User: What surface of the target does the binder cover? The target is phosphoribosylglycinamide formyltransferase from Gammaproteobacteria, and the binder is a nanobody.

Target: MAFEIVVLVSGFGSNLQALIDAAKAHPDQYRIKAVICNRPQAYALERARQANIPYFTICAAAGQTRESYDQQLNQQLETLQPDLIVMAGFMRILSAGFTEKWQHKLINIHPSLLPKYPGLNTHQRALDARDAIHGISIHYVNAEVDGGPVIAQAQLEIKSQDSAETLAQRIHELEHQLLPAVVLAIATKKIHYNLAHHQVTFLGDEIQAPLSLENLYRAKSTD

Starting nanobody: QVQLVESGGGLVQAGGSLRLSCAASGRTSSIYEMGWFRQAPGKEREFVAAIEWEGGFTYYADSVKGRFTISRDNAKNTVYLQMNSLKPEDTAVYYCAADVIEEDDDGYDLETYWGQGTQVTVSS

Advisor: It covers loops and helices bearing the target's hydrophobic Phe12, Tyr43, Met91, Ile93 and Leu120, positively charged Arg39, Arg66 and Arg92, and a helical stretch from Glu165 to His172. Numbering is sequential along each chain, not by an antibody scheme. All structures and binding effects here are computed, not measured.

User: The binder's Tyr59 rests on the target's Phe12 and Tyr43, its Ile101 on Met91, and its Thr112 hydrogen-bonds to Arg39. True or false: Tyr59Pro, Ile101Met and Thr112Asn together change binding very little.

Advisor: False; predicted binding deteriorates sharply. The nanobody has no reliable placement, so new contacts cannot be read and no single edit can be blamed. The starting sequence remains the working design.

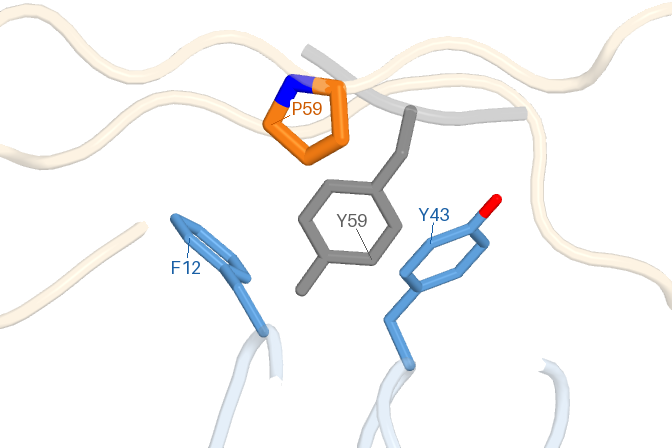
Tyr59Pro with the target's Phe12 and Tyr43, showing the old side chain in gray, the new in orange and target residues in blue. Only one of the repeated predictions is pictured each time, with dashes for its possible hydrogen bonds; only those that persist from model to model count as bonds in the text.

User: Rate Tyr59Pro alone, replacing that CDR2 ring against Phe12 and Tyr43, as positive, negative or null for affinity.

Advisor: Strongly negative, the prediction says, so it is dropped. Proline still touches both target rings, but the binder's Gly55 and Phe57 lose Gln169, and its Ile101 loses Met91. Proline restricts the backbone and lacks an amide hydrogen, so it probably distorts the strand and shifts the wider interface.

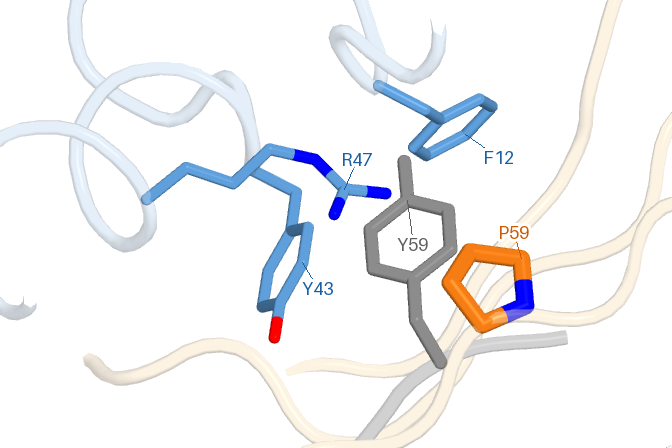
Tyr59Pro with the target's Phe12, Tyr43 and Arg47.

User: In CDR3, Tyr108 lies against the target's Met91, Ile93 and Leu120, while Thr112 bonds to Arg39. Is Tyr108Trp with Thr112Ser harmful or helpful?

Advisor: Neither, apparently, in the model, and the working design stands. Tryptophan keeps Ile93 and Leu120 and trades Met91 for Val145, while serine's hydroxyl preserves the hydrogen bond. Each replacement seems to do much the same job.

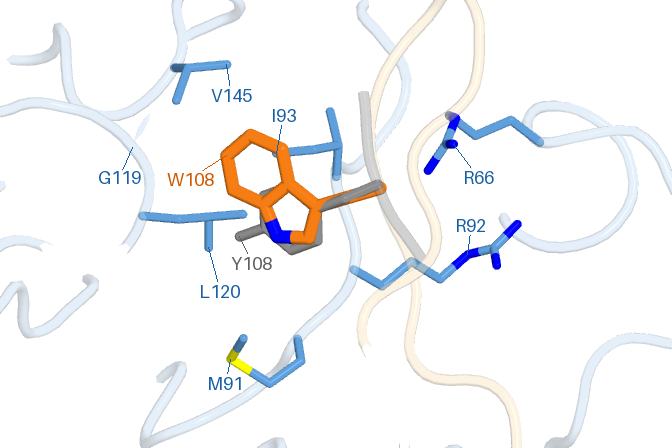
Tyr108Trp with the target's Met91, Ile93, Leu120 and Val145.

User: The backbone of Gly55 in CDR2 hydrogen-bonds to the target's Gln169. What does Gly55Ala do to the strength of the complex?

Advisor: It is predicted to strengthen it, and joins the working design. The hydrogen bond survives, and alanine now nestles against Ala168 and Gln169. Its methyl probably fills a small gap beside the helix and may steady the loop.

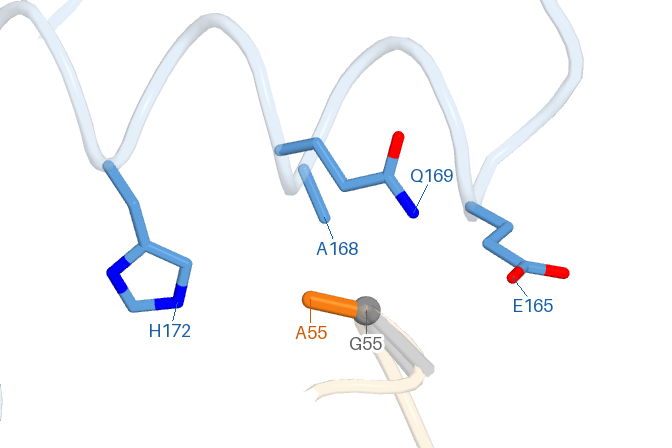
Gly55Ala with the target's Glu165, Ala168, Gln169 and His172.

User: Glu52 in CDR2 touches the target's Phe12. In CDR3, Asp99 forms a salt bridge with Arg39, and Thr112 hydrogen-bonds to it. Can Glu52Asp, Asp99Thr and Thr112Asp together be regarded as beneficial?

Advisor: Yes, the computed effect is beneficial, and all three are kept. Asp112 takes over the salt bridge, Thr99 hydrogen-bonds to Arg39 and lies against it, and Asp52 makes no lasting contact here. The arginine may prefer this arrangement of partners, though this step cannot divide the credit.

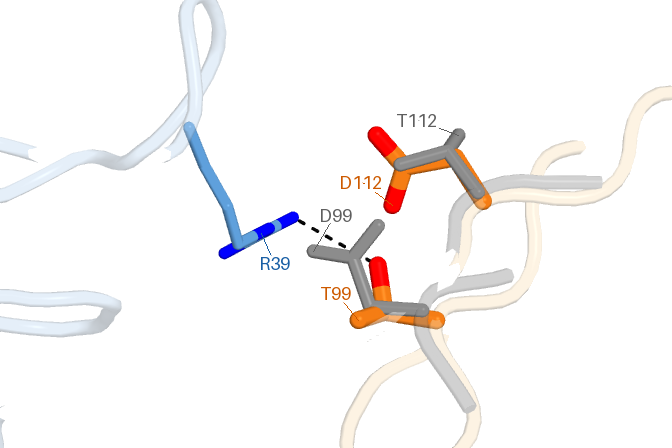
Asp99Thr and Thr112Asp with the target's Arg39.

User: Tyr32 in CDR1 touches the target's Gly11 and Met91, Phe57 in CDR2 touches Phe12, Gln169 and His172, and Asp112 pairs with Arg39. Is binding diminished with Tyr32Pro, Phe57Trp and Asp112Asn?

Advisor: Yes, predicted binding is greatly diminished, and none is kept. Pro32 loses steady contact, Trp57 gives up Gln169 while reaching Ser14 and His176, and Asn112 offers Arg39 only a neutral hydrogen bond. Lost packing, a constrained CDR1 and the missing charge could all contribute.

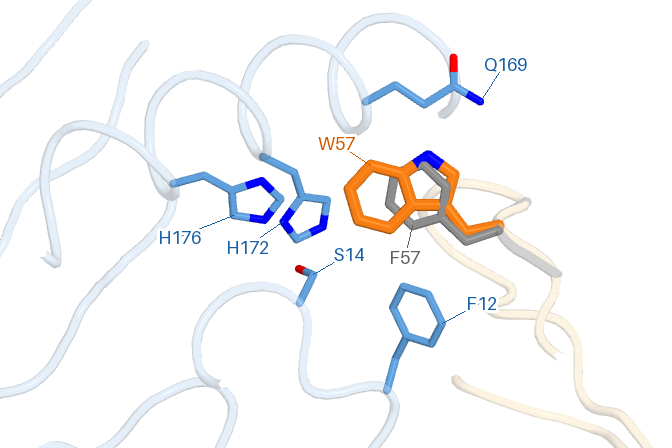
Phe57Trp with the target's Phe12, Ser14, Gln169, His172 and His176.

User: In CDR3, Glu102 has no consistent partner, and Asp106 leans on the target's Arg66. True or false: Glu102Ile with Asp106Glu changes binding very little.

Advisor: True, as modelled, so the working design is unchanged. Ile102 finds no partner either. The longer Glu106 forms a salt bridge with Arg66, perhaps worth little because the binder's Asp104 already pairs with that arginine.

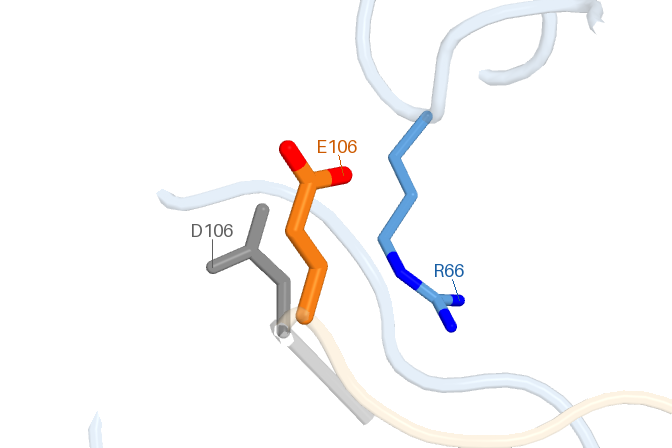
Asp106Glu with the target's Arg66.

User: Phe57 sits against the target's Phe12, Gln169 and His172, and Leu110 in CDR3 against Arg39 and Met91. Rate Phe57Val with Leu110Val for affinity.

Advisor: Negative, by prediction, and both are discarded. Val110 keeps its two partners, whereas Val57 only grazes Gln169. Valine seems too short to span the space the ring occupies, although neither edit is tested alone.

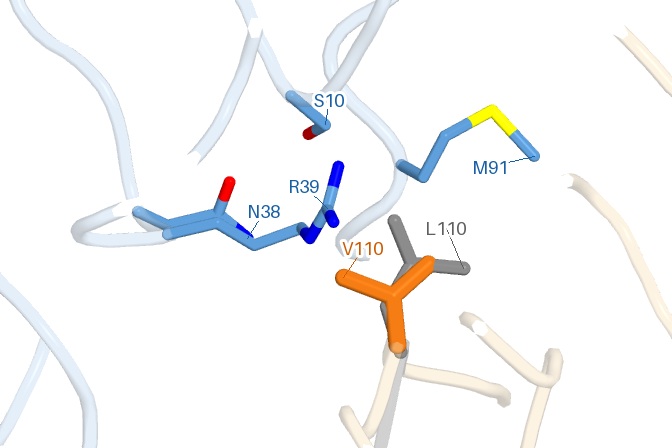
Leu110Val with the target's Ser10, Asn38, Arg39 and Met91.

User: Is Asp106Glu by itself, at the position leaning on Arg66, harmful or helpful?

Advisor: Neither, the model suggests, and it is not adopted here. Glutamate touches Arg66 without forming a salt bridge this time, so the extra length apparently secures no dependable pairing.

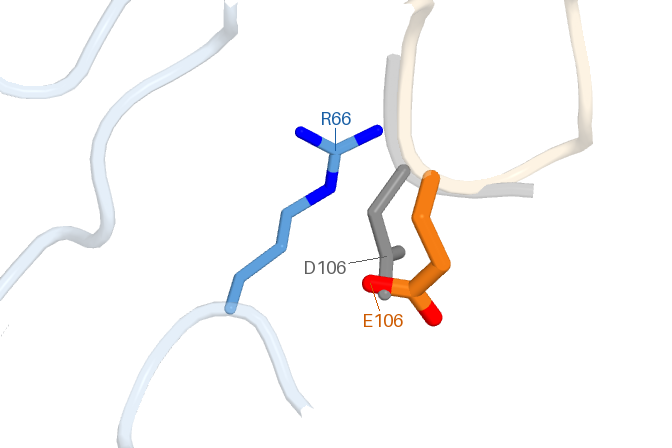
Asp106Glu with the target's Arg66.

User: Gly56 in CDR2 just brushes the target's Glu165, and Tyr108 covers Met91, Ile93 and Leu120. What do Gly56Glu and Tyr108Arg do to the complex?

Advisor: They weaken it in the prediction and are set aside. Glu56 puts a negative charge next to Glu165. Arg108 keeps the hydrophobic contacts and adds a backbone hydrogen bond with Ile93, but the binder's Asp104 loses its bridge to Arg66. Repulsion at either site is plausible, since the new arginine lies near the target's own.

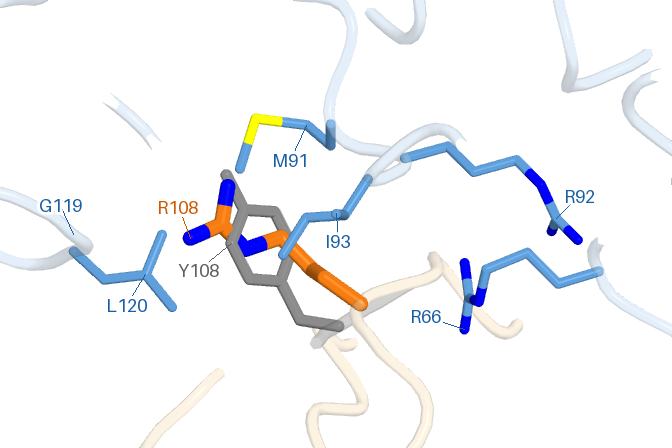
Tyr108Arg with the target's Arg66, Met91, Arg92, Ile93 and Leu120.

User: Tyr59 rests on Phe12 and Tyr43. In CDR3, Glu103 skims the target's Leu120, and Gly107 skims Arg66 and Ile93. Can Tyr59Leu, Glu103Tyr and Gly107Asp be regarded as beneficial?

Advisor: No, the set is predicted to be detrimental and is left behind. Leu59 keeps both partners and adds Glu46 and Arg47, Tyr103 settles on Leu120, and Asp107 pairs with Arg66. However, the binder's Asp104 loses Arg66 and its Glu54 loses His123. The contacts give no clear explanation; losing an aromatic ring or a flexible glycine may matter.

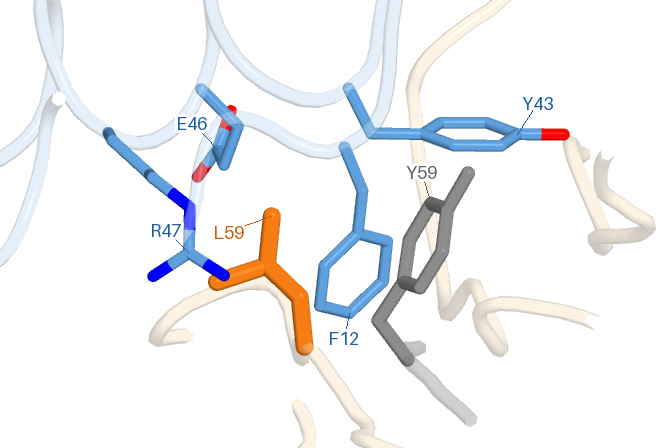
Tyr59Leu with the target's Phe12, Tyr43, Glu46 and Arg47.

User: Asp112 holds its salt bridge to the target's Arg39. Is binding diminished in the Asp112Phe variant?

Advisor: Yes, computed binding is diminished, so aspartate stays. Phenylalanine lies against Gln41 but can offer Arg39 neither a charge nor a hydrogen bond. As a lone edit, it supports the value of a polar partner here.

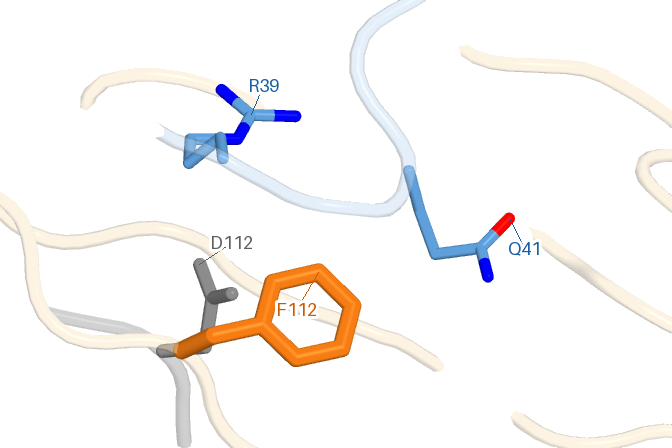
Asp112Phe with the target's Arg39 and Gln41.

User: Glu33 in CDR1 also has a salt bridge to Arg39, and Asp106 still leans on Arg66. True or false: Glu33Gly with Asp106Glu changes binding very little.

Advisor: False; predicted binding improves, and both enter the working design. Gly33 only grazes Phe12, and Glu106 pairs with Arg66. The binder's Tyr32 trades Met91 for Phe12, its Asp109 bonds to Asn38, and its Leu110 reaches Ser10. Since Asp106Glu alone does little, Glu33Gly probably drives the gain, though the two may cooperate. Removing the side chain may let the loops settle closer while Asp112 still balances Arg39.

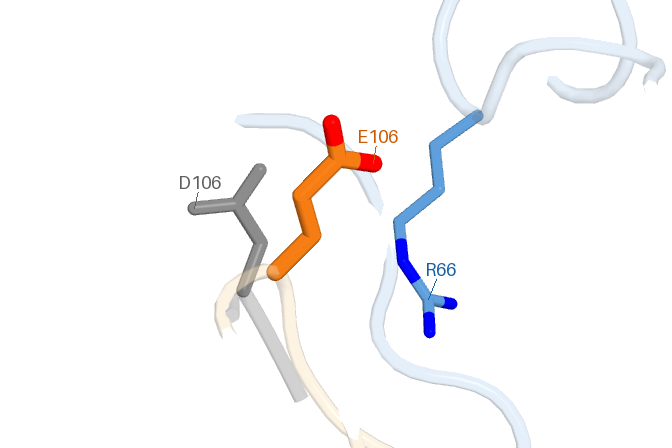
Asp106Glu with the target's Arg66.

User: Glu54 in CDR2 touches the target's His123 and Ala168. Rate Glu54Leu for affinity.

Advisor: Null, most likely, going by the model, so glutamate remains. Leucine keeps Ala168 and exchanges His123 for Ala164. That looks like an even trade, suggesting the charge is dispensable.

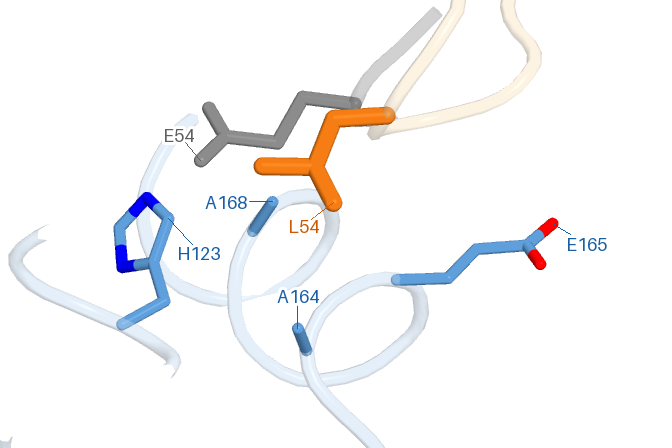
Glu54Leu with the target's His123, Ala164, Glu165 and Ala168.

User: Tyr32 now lies on the target's Gly11 and Phe12. Is Tyr32Phe harmful or helpful?

Advisor: Neither, as far as the prediction goes, and tyrosine is retained. Phenylalanine makes the same contacts, so the hydroxyl appears to add little.

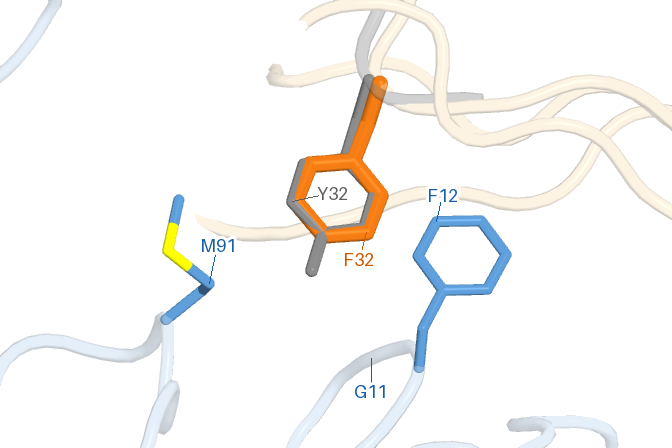
Tyr32Phe with the target's Gly11, Phe12 and Met91.

User: Which design is best overall?

Advisor: The one carrying Glu33Gly, Glu52Asp, Gly55Ala, Asp99Thr, Asp106Glu and Thr112Asp. It is predicted to bind far better than the start, with a confidently modelled interface.

Final nanobody: QVQLVESGGGLVQAGGSLRLSCAASGRTSSIYGMGWFRQAPGKEREFVAAIDWEAGFTYYADSVKGRFTISRDNAKNTVYLQMNSLKPEDTAVYYCAATVIEEDDEGYDLEDYWGQGTQVTVSS

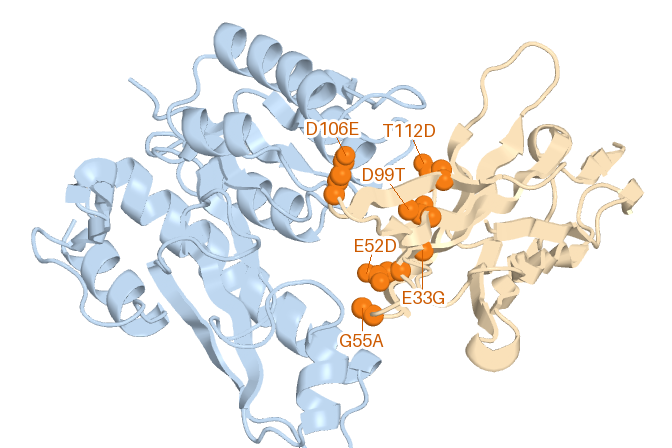
The whole final complex, with the target in pale blue, the binder in pale orange and side chains that differ from the start as orange spheres.

User: What does this target want from a binder?

Advisor: The predictions favor aromatic rings on its hydrophobic patches: binder Tyr59 on Phe12 and Tyr43, Phe57 on Gln169 and His172, tyrosine or phenylalanine at 32 on Gly11 and Phe12, and tyrosine, or perhaps tryptophan, at 108 on Ile93 and Leu120. Binder Ile101 and Leu110 help cover Met91. Small residues suit binder position 55, where alanine meets the helix, and probably 33.

The target's arginines favor well-placed acids: binder Asp112, supported by Thr99, at Arg39, Asp104 and Glu106 at Arg66, and Asp109 at Arg92. An added salt bridge does not guarantee a predicted gain, however.

The clearest things to avoid are proline at binder position 59 and phenylalanine in place of Asp112. On weaker evidence from combined edits, the predictions also disfavor proline at 32, valine or tryptophan at 57, arginine at 108, and an acid at 56 beside the target's Glu165.